User: The target is tRNA pseudouridine synthase A from Bacillota: MRNILLTLSYKGTRYHGSQVQKNALSVTQVVQDAIQAVYHQRYDIKGCSRTDAGVHANMYCLNFRTESPMPVRKIPLALNAHLPGDISVYRAQQVPDDFHARYSCSEKEYVYKLLDTRFGSPFYEELSYVRGFGLNADDLHRQAQQLVGTHDFRAFCSQKTDQQNTTRTVSHFSVQRCGDLVTFTVRADGFLYNMVRIMVGTLIGLGTGTVHHRIDTILNSGDRSLAGHTAPARGLYLNRVFYPDIRP

The starting nanobody, numbered sequentially along its chain, is: QVQLVESGGGSVQAGGSLRLSCAASGYTSVIRVMGWFRQAPGKEREGVAALKVLNGITYYADSVKGRFTVSLDNAKNTVYLQMNSLKPEDTALYYCAAGLGAFNGDFVLEAFAYWGQGTQVTVSA

In silico complex, binder last:
């Protein structure tokens, strides 16, 4: 019995998130079908995260256990032959038996892409948030440092009845501009529902004057209504997943 | 490979105190969370307390808040559970556990990759 870790990328545009849903196409369902086509059986697939509808991934990790002797180096090509062009497996590796893609994960990193232009972008409309806000990335970067550290992030969470613990540790937050592209990068030990999109929407709102409170005030309030709008899913990428002794 | 060894269990009357210890050895640099679970006869294993290794944040089950304290000695790679005001319902086999990933206070068994053998705590009325 071998524990196999798959590392894959996907464009999320046509998917209703990563998790299997009854009446909607999901990334995991498509990967399950590819695995069944290659291995001729179904496996219990452990995914690293739940990504929302329309969210992309540069690095999504999942694992399953198999008795198949297929050489690890052949697995990506075999699976990709059964995957659509918007999903690609780019690595497979054997991992320890106690590895779990979700619960062994020590940190995740998201990237949010905003193309800050008034004139549109037909090439990037599905891959970024295209809107001419006129942001000062250096100023937003300085303000974003208030999100770094351990805080109760209740104000940056869409309401869900099953969220019990809203304390998270953000280890990194940067805002960088290259031409019209403003890139928000955030790394944390975990994220609440819509957390990154609300953090981005809040920073945008600070830059445009539509958010009227400092980030530390918003954090201390625990009040979602003081934060900005939830930025669109099409700008968000699950960029990296970290494991202490595994390189995906 | 991480090995966990518990000690400090025993018998005590209600209202008493015990301190459990769990020494970690082996490749301990990968550990991100250490904590305690317990299993009473006829019941499922349940989370008791946990501590995030890198920032010291602690989590407690509601049934033990205010009575139990988890702490870590990084120099000795040892986690402690100070149990005060013990009740008969605290009687259980107590397990030390270590996890490699992020922990948000959700005591899921799959989040803990390494387990000790357990130490018995018995609280008599």

All structures and binding effects discussed here are predicted rather than measured.

If the binder's Gly101 to Tyr substitution is made, is the result stronger or weaker?

Reply: Weaker, by prediction. Neither the starting design nor this CDR3 variant is placed reliably on the target, so contacts cannot explain the difference.

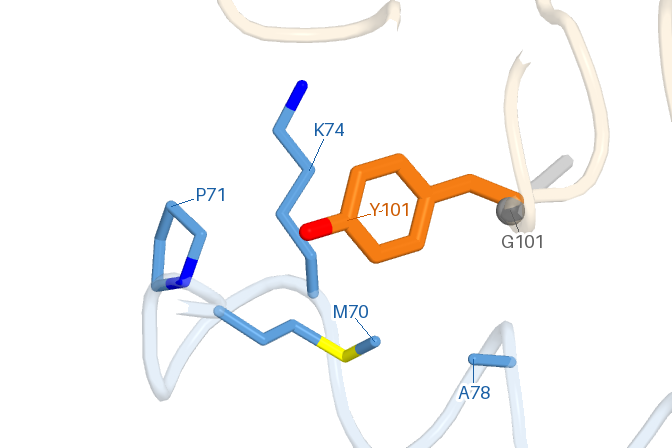
Gly101 to Tyr, with the old binder overlaid on the new pose, the old residue gray, the new orange, and target Met70, Pro71, Lys74 and Ala78 blue. These views use one predicted model apiece and draw its polar contacts as dashes; the discussion ignores those that don't recur across predictions.

User: Evaluate Asn55 to Asp in CDR2: better binder, worse, or equivalent?

Reply: A worse predicted binder than the start. The substitution adds a negative charge with little change in shape, but the pose remains uncertain, and so does the cause.

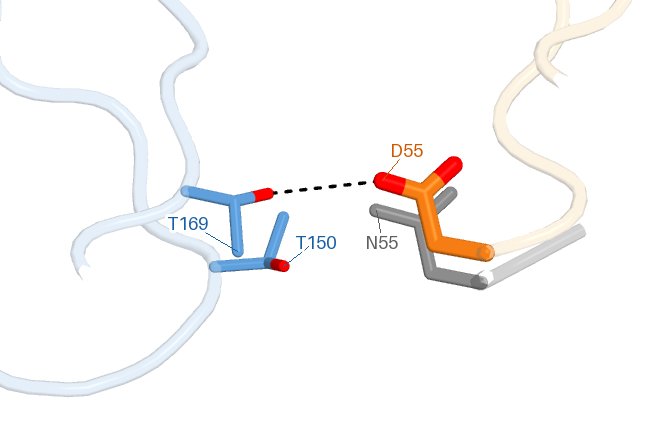
Asn55 to Asp, with target Thr150 and Thr169.

User: Does Asn104 to Ser in CDR3 leave the target bound more firmly?

Reply: No, less firmly, as modelled. Serine is a shorter polar residue, but there is again no dependable pose to interpret. The starting sequence remains the best design so far.

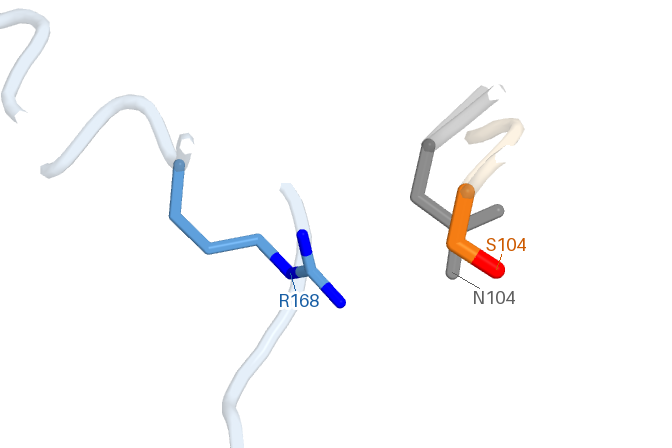
Asn104 to Ser, with target Arg168.

User: Would Leu100 to Arg in CDR3 make a stronger or a weaker candidate?

Reply: Far stronger, the predictions suggest, and this substitution is carried forward. Where the leucine version has no reliable placement, Arg100 forms salt bridges with target Asp98 and Asp245. It also rests against Asp98 and hydrogen bonds to its backbone. A long, positive side chain reaching these acidic loop residues probably anchors the binder.

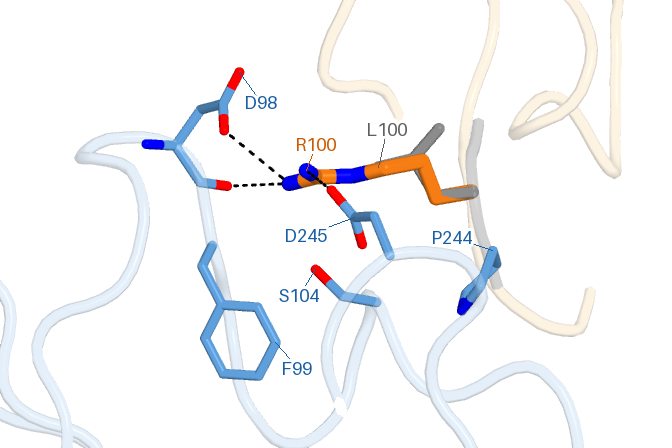
Leu100 to Arg, with target Asp98, Phe99, Ser104, Pro244 and Asp245.

User: With Val108 to Pro added in CDR3, is binding tightened or loosened?

Reply: Greatly loosened, in the model. Both residues lie against target Tyr103, but the binder's Arg100 loses its hydrogen bond to the backbone of target Asp98. Proline restricts backbone geometry and lacks an amide hydrogen, so it may distort the loop.

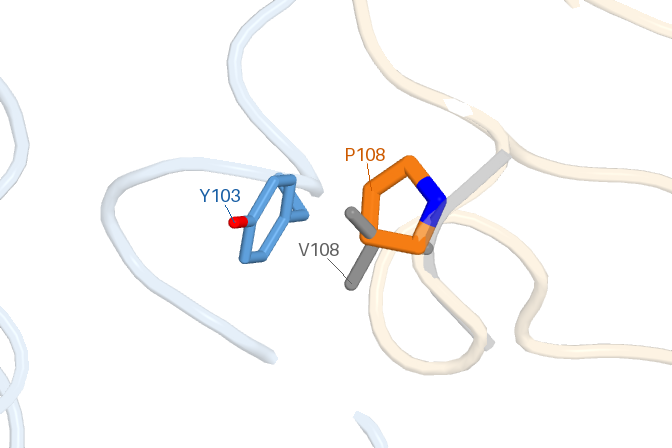
Val108 to Pro, with target Tyr103.

User: Is binding lower or higher after Arg32 to Ile in CDR1?

Reply: Predicted binding is lower. Arginine leans on target Pro244, whereas isoleucine meets target Ser106 instead. The shorter, branched side chain may lack the reach this position needs.

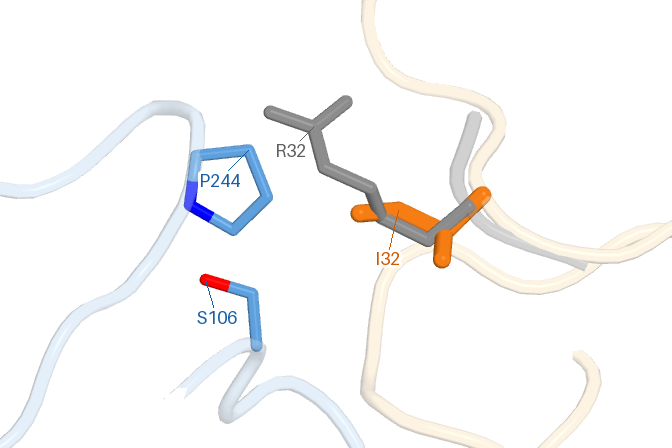
Arg32 to Ile, with target Ser106 and Pro244.

User: If the next step is Gly105 to Tyr in CDR3, would you call the result stronger or weaker?

Reply: Weaker, as computed. Glycine only grazes target Asn165, while tyrosine sits against both Asn165 and Thr167. Elsewhere, binder Arg100 gains contact with target Ser104, and binder Tyr114 hydrogen bonds to target Asp98. However, Asp98 loses its backbone hydrogen bond from Arg100 and its contact with binder Ala113. Accommodating the ring may shift the loop unfavorably.

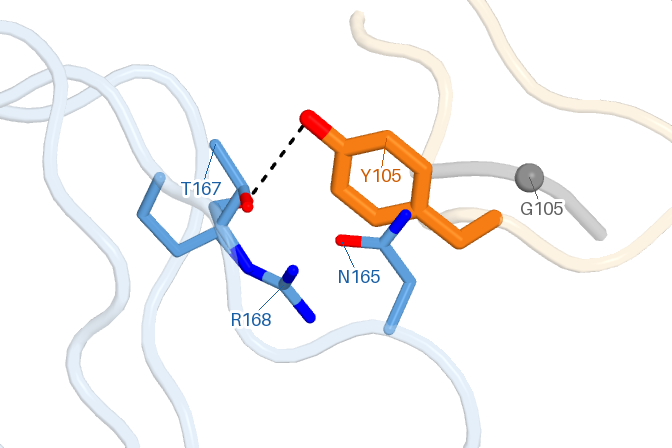
Gly105 to Tyr, with target Asn165, Thr167 and Arg168.

User: How does Val30 to Arg in CDR1 rate: better, worse, or equivalent?

Reply: Worse, by prediction. Valine just brushes target Pro244 and Asp245, while arginine presses against both and hydrogen bonds to the Pro244 backbone. These apparently helpful contacts do not explain the decline.

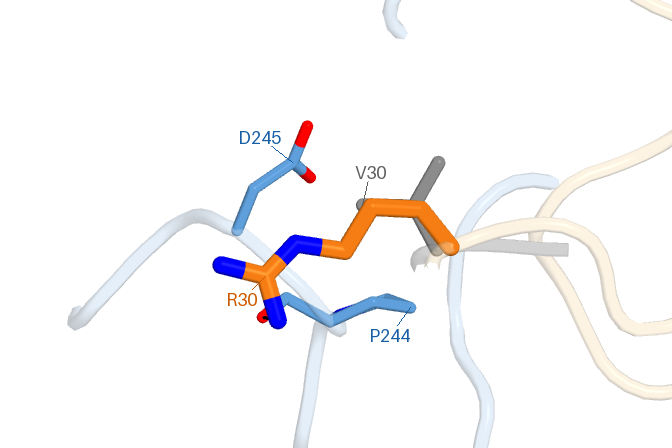
Val30 to Arg, with target Pro244 and Asp245.

User: Does the Asn104 to Asp variant hold the target more firmly than the best design so far?

Reply: No, it is expected to hold less firmly. Asparagine makes a hydrogen bond through its backbone to target Asn165 and lies against target Arg168. Aspartate scarcely reaches either. Placing a negative charge near an arginine does not guarantee a salt bridge.

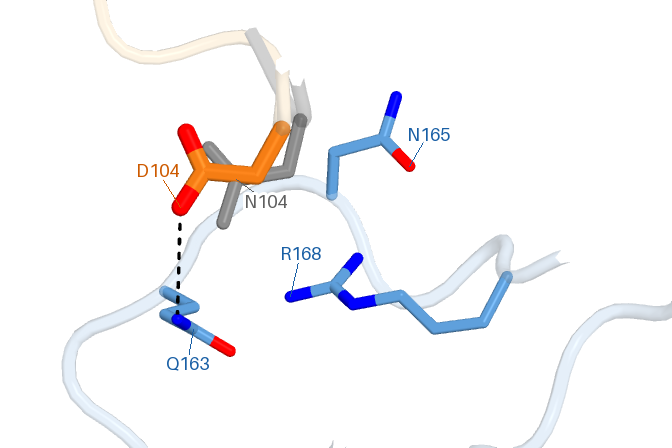
Asn104 to Asp, with target Gln163, Asn165 and Arg168.

User: Would Asn104 to Phe be a stronger or a weaker candidate?

Reply: Stronger, according to the model, so it joins Arg100 in the best design so far. Phenylalanine keeps the contact with target Arg168 and extends to Asp189 and Gly190. The hydrogen bond to target Asn165 is absent here, and binder Ala102 loses contact with target Ser106. The broad ring probably compensates by covering surface that small polar residues cannot.

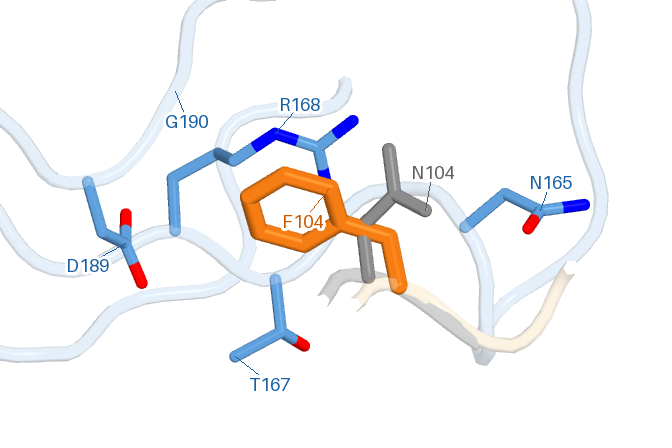
Asn104 to Phe, with target Asn165, Thr167, Arg168, Asp189 and Gly190.

User: With Arg32 to Met, is binding tightened or loosened?

Reply: Loosened, going by the prediction. Methionine retains arginine's contact with target Pro244 and adds Ser106. Meanwhile, binder Arg100 loses its Pro244 contact and its hydrogen bonds to target Ser104 and the Asp98 backbone, now simply resting against Ser104. Since isoleucine also falls short, arginine's charged tip may help position the neighboring loop.

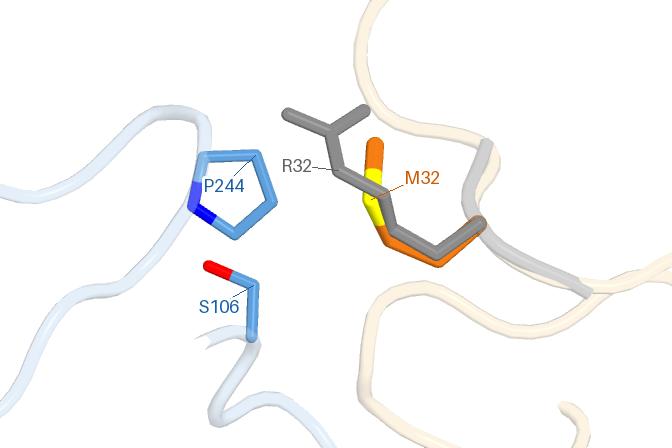
Arg32 to Met, with target Ser106 and Pro244.

User: Is binding lower or higher after Lys52 to Tyr in CDR2?

Reply: Computed binding is higher, and Tyr52 is kept alongside Arg100 and Phe104. Lysine's salt bridge with target Asp189 gives way to a hydrogen bond and packing against the same residue. Binder Leu54 now meets target Thr169 and Asp189, and binder Ile57 meets target Thr167. This closer seating of CDR2 seems to outweigh a lost backbone hydrogen bond between binder Gly101 and target Tyr103.

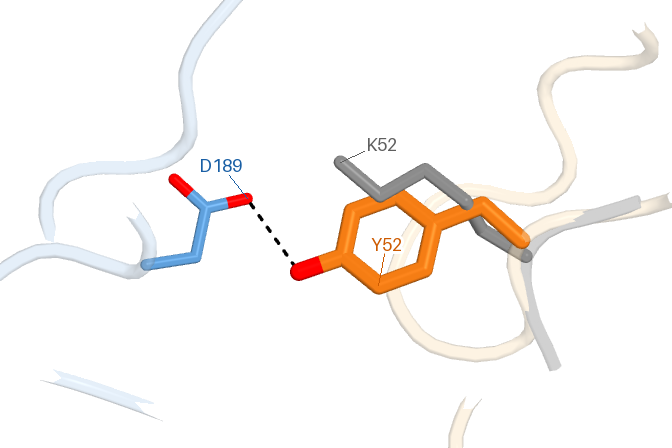
Lys52 to Tyr, with target Asp189.

User: If Gly101 to Tyr is made on this background, is the binder stronger or weaker?

Reply: Much weaker, as predicted. Glycine lightly skims the target from Tyr103 through Ser106, while the tyrosine variant can no longer be placed reliably. There is probably too little room for a ring where the chains pass so close.

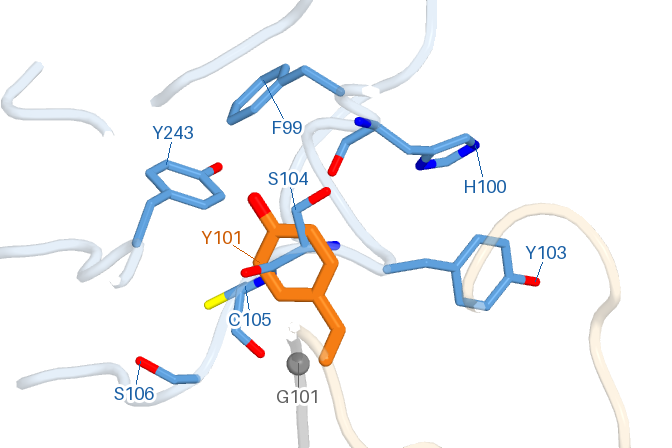
Gly101 to Tyr, overlaid on the earlier design's pose, with target residues including Tyr103, Ser104, Cys105 and Ser106.

User: Evaluate Gly105 to Thr: better binder, worse, or equivalent?

Reply: A far worse binder in the prediction. Glycine makes glancing contact with target Asn165, and with threonine the whole pose becomes uncertain. As tyrosine is also unfavorable here, the loop may depend on glycine's small size or backbone freedom.

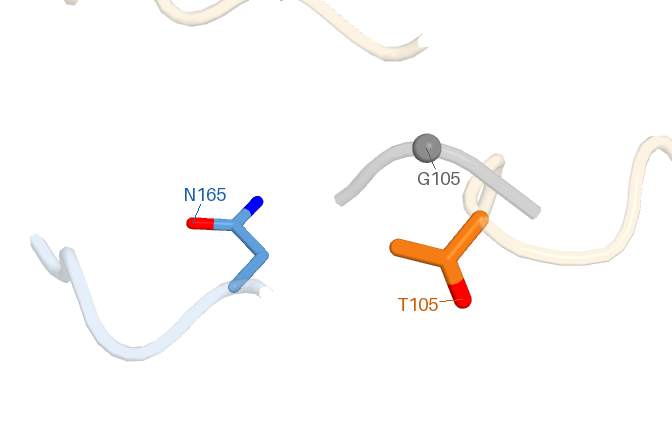
Gly105 to Thr, with target Asn165.

User: Does Ala113 to Asn in CDR3 leave the target bound more firmly?

Reply: No, about as firmly, as modelled, so alanine stays. Both residues sit against target Asp98. Asparagine gains a hydrogen bond to its backbone while binder Arg100 loses one there, which may amount to an even trade.

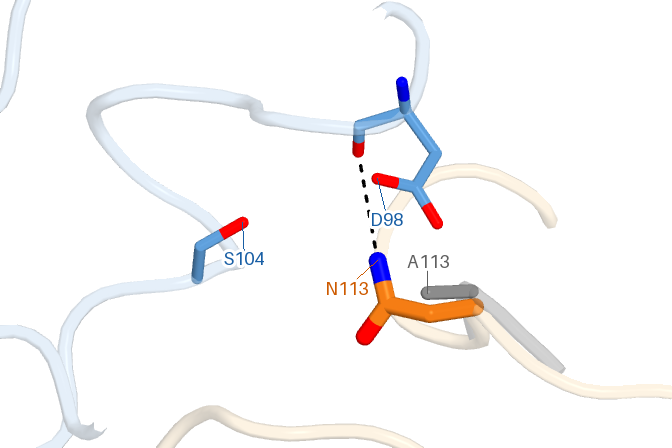
Ala113 to Asn, with target Asp98 and Ser104.

User: Which design comes out best overall?

Reply: The one combining Leu100 to Arg, Asn104 to Phe and Lys52 to Tyr. It is predicted to bind far better than the start, with a confidently modelled interface.

Its sequence is: QVQLVESGGGSVQAGGSLRLSCAASGYTSVIRVMGWFRQAPGKEREGVAALYVLNGITYYADSVKGRFTVSLDNAKNTVYLQMNSLKPEDTALYYCAAGRGAFFGDFVLEAFAYWGQGTQVTVSA

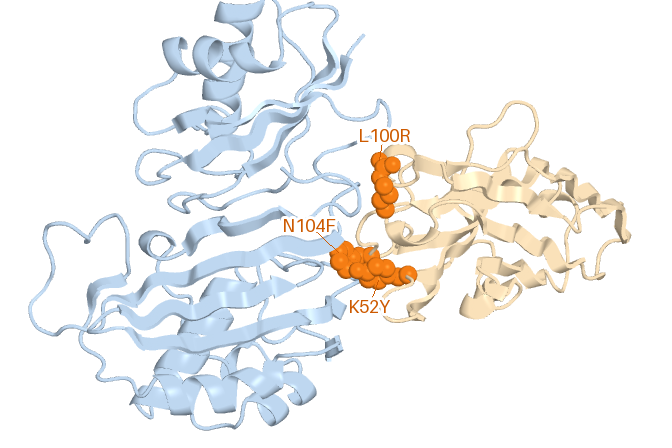
The whole final complex, with the target pale blue, the binder pale orange, and side chains that differ from the start as orange spheres.

User: What does this target want from a binder?

Reply: The predictions favor a long, positive side chain at binder position 100. In the final model, Arg100 forms a salt bridge with target Asp98, hydrogen bonds to its backbone and to target Ser104, and rests on Pro244.

They also favor aromatic residues around target Asp189. Binder Phe104 covers it along with Arg168 and Gly190, and its backbone hydrogen bond to target Asn165 is present in the final model. Binder Tyr52 supplies both packing and a hydrogen bond, with hydrophobic Leu54 and Ile57 lying on the adjacent target strand. In support, binder Ala102 pairs backbone to backbone with target Cys105, and binder Val108, Glu110 and Ala111 gather around target Tyr103.

Elsewhere in the binder, the predictions favor keeping glycine at 101 and 105 and arginine at 32, and avoiding proline at 108, arginine at 30 and aspartate at 104. Serine at 104 and aspartate at 55 are also disfavored, though only tried on the uncertainly placed starting design. Extra contacts at one residue are not enough to improve predicted binding, so each substitution is best judged across the whole interface.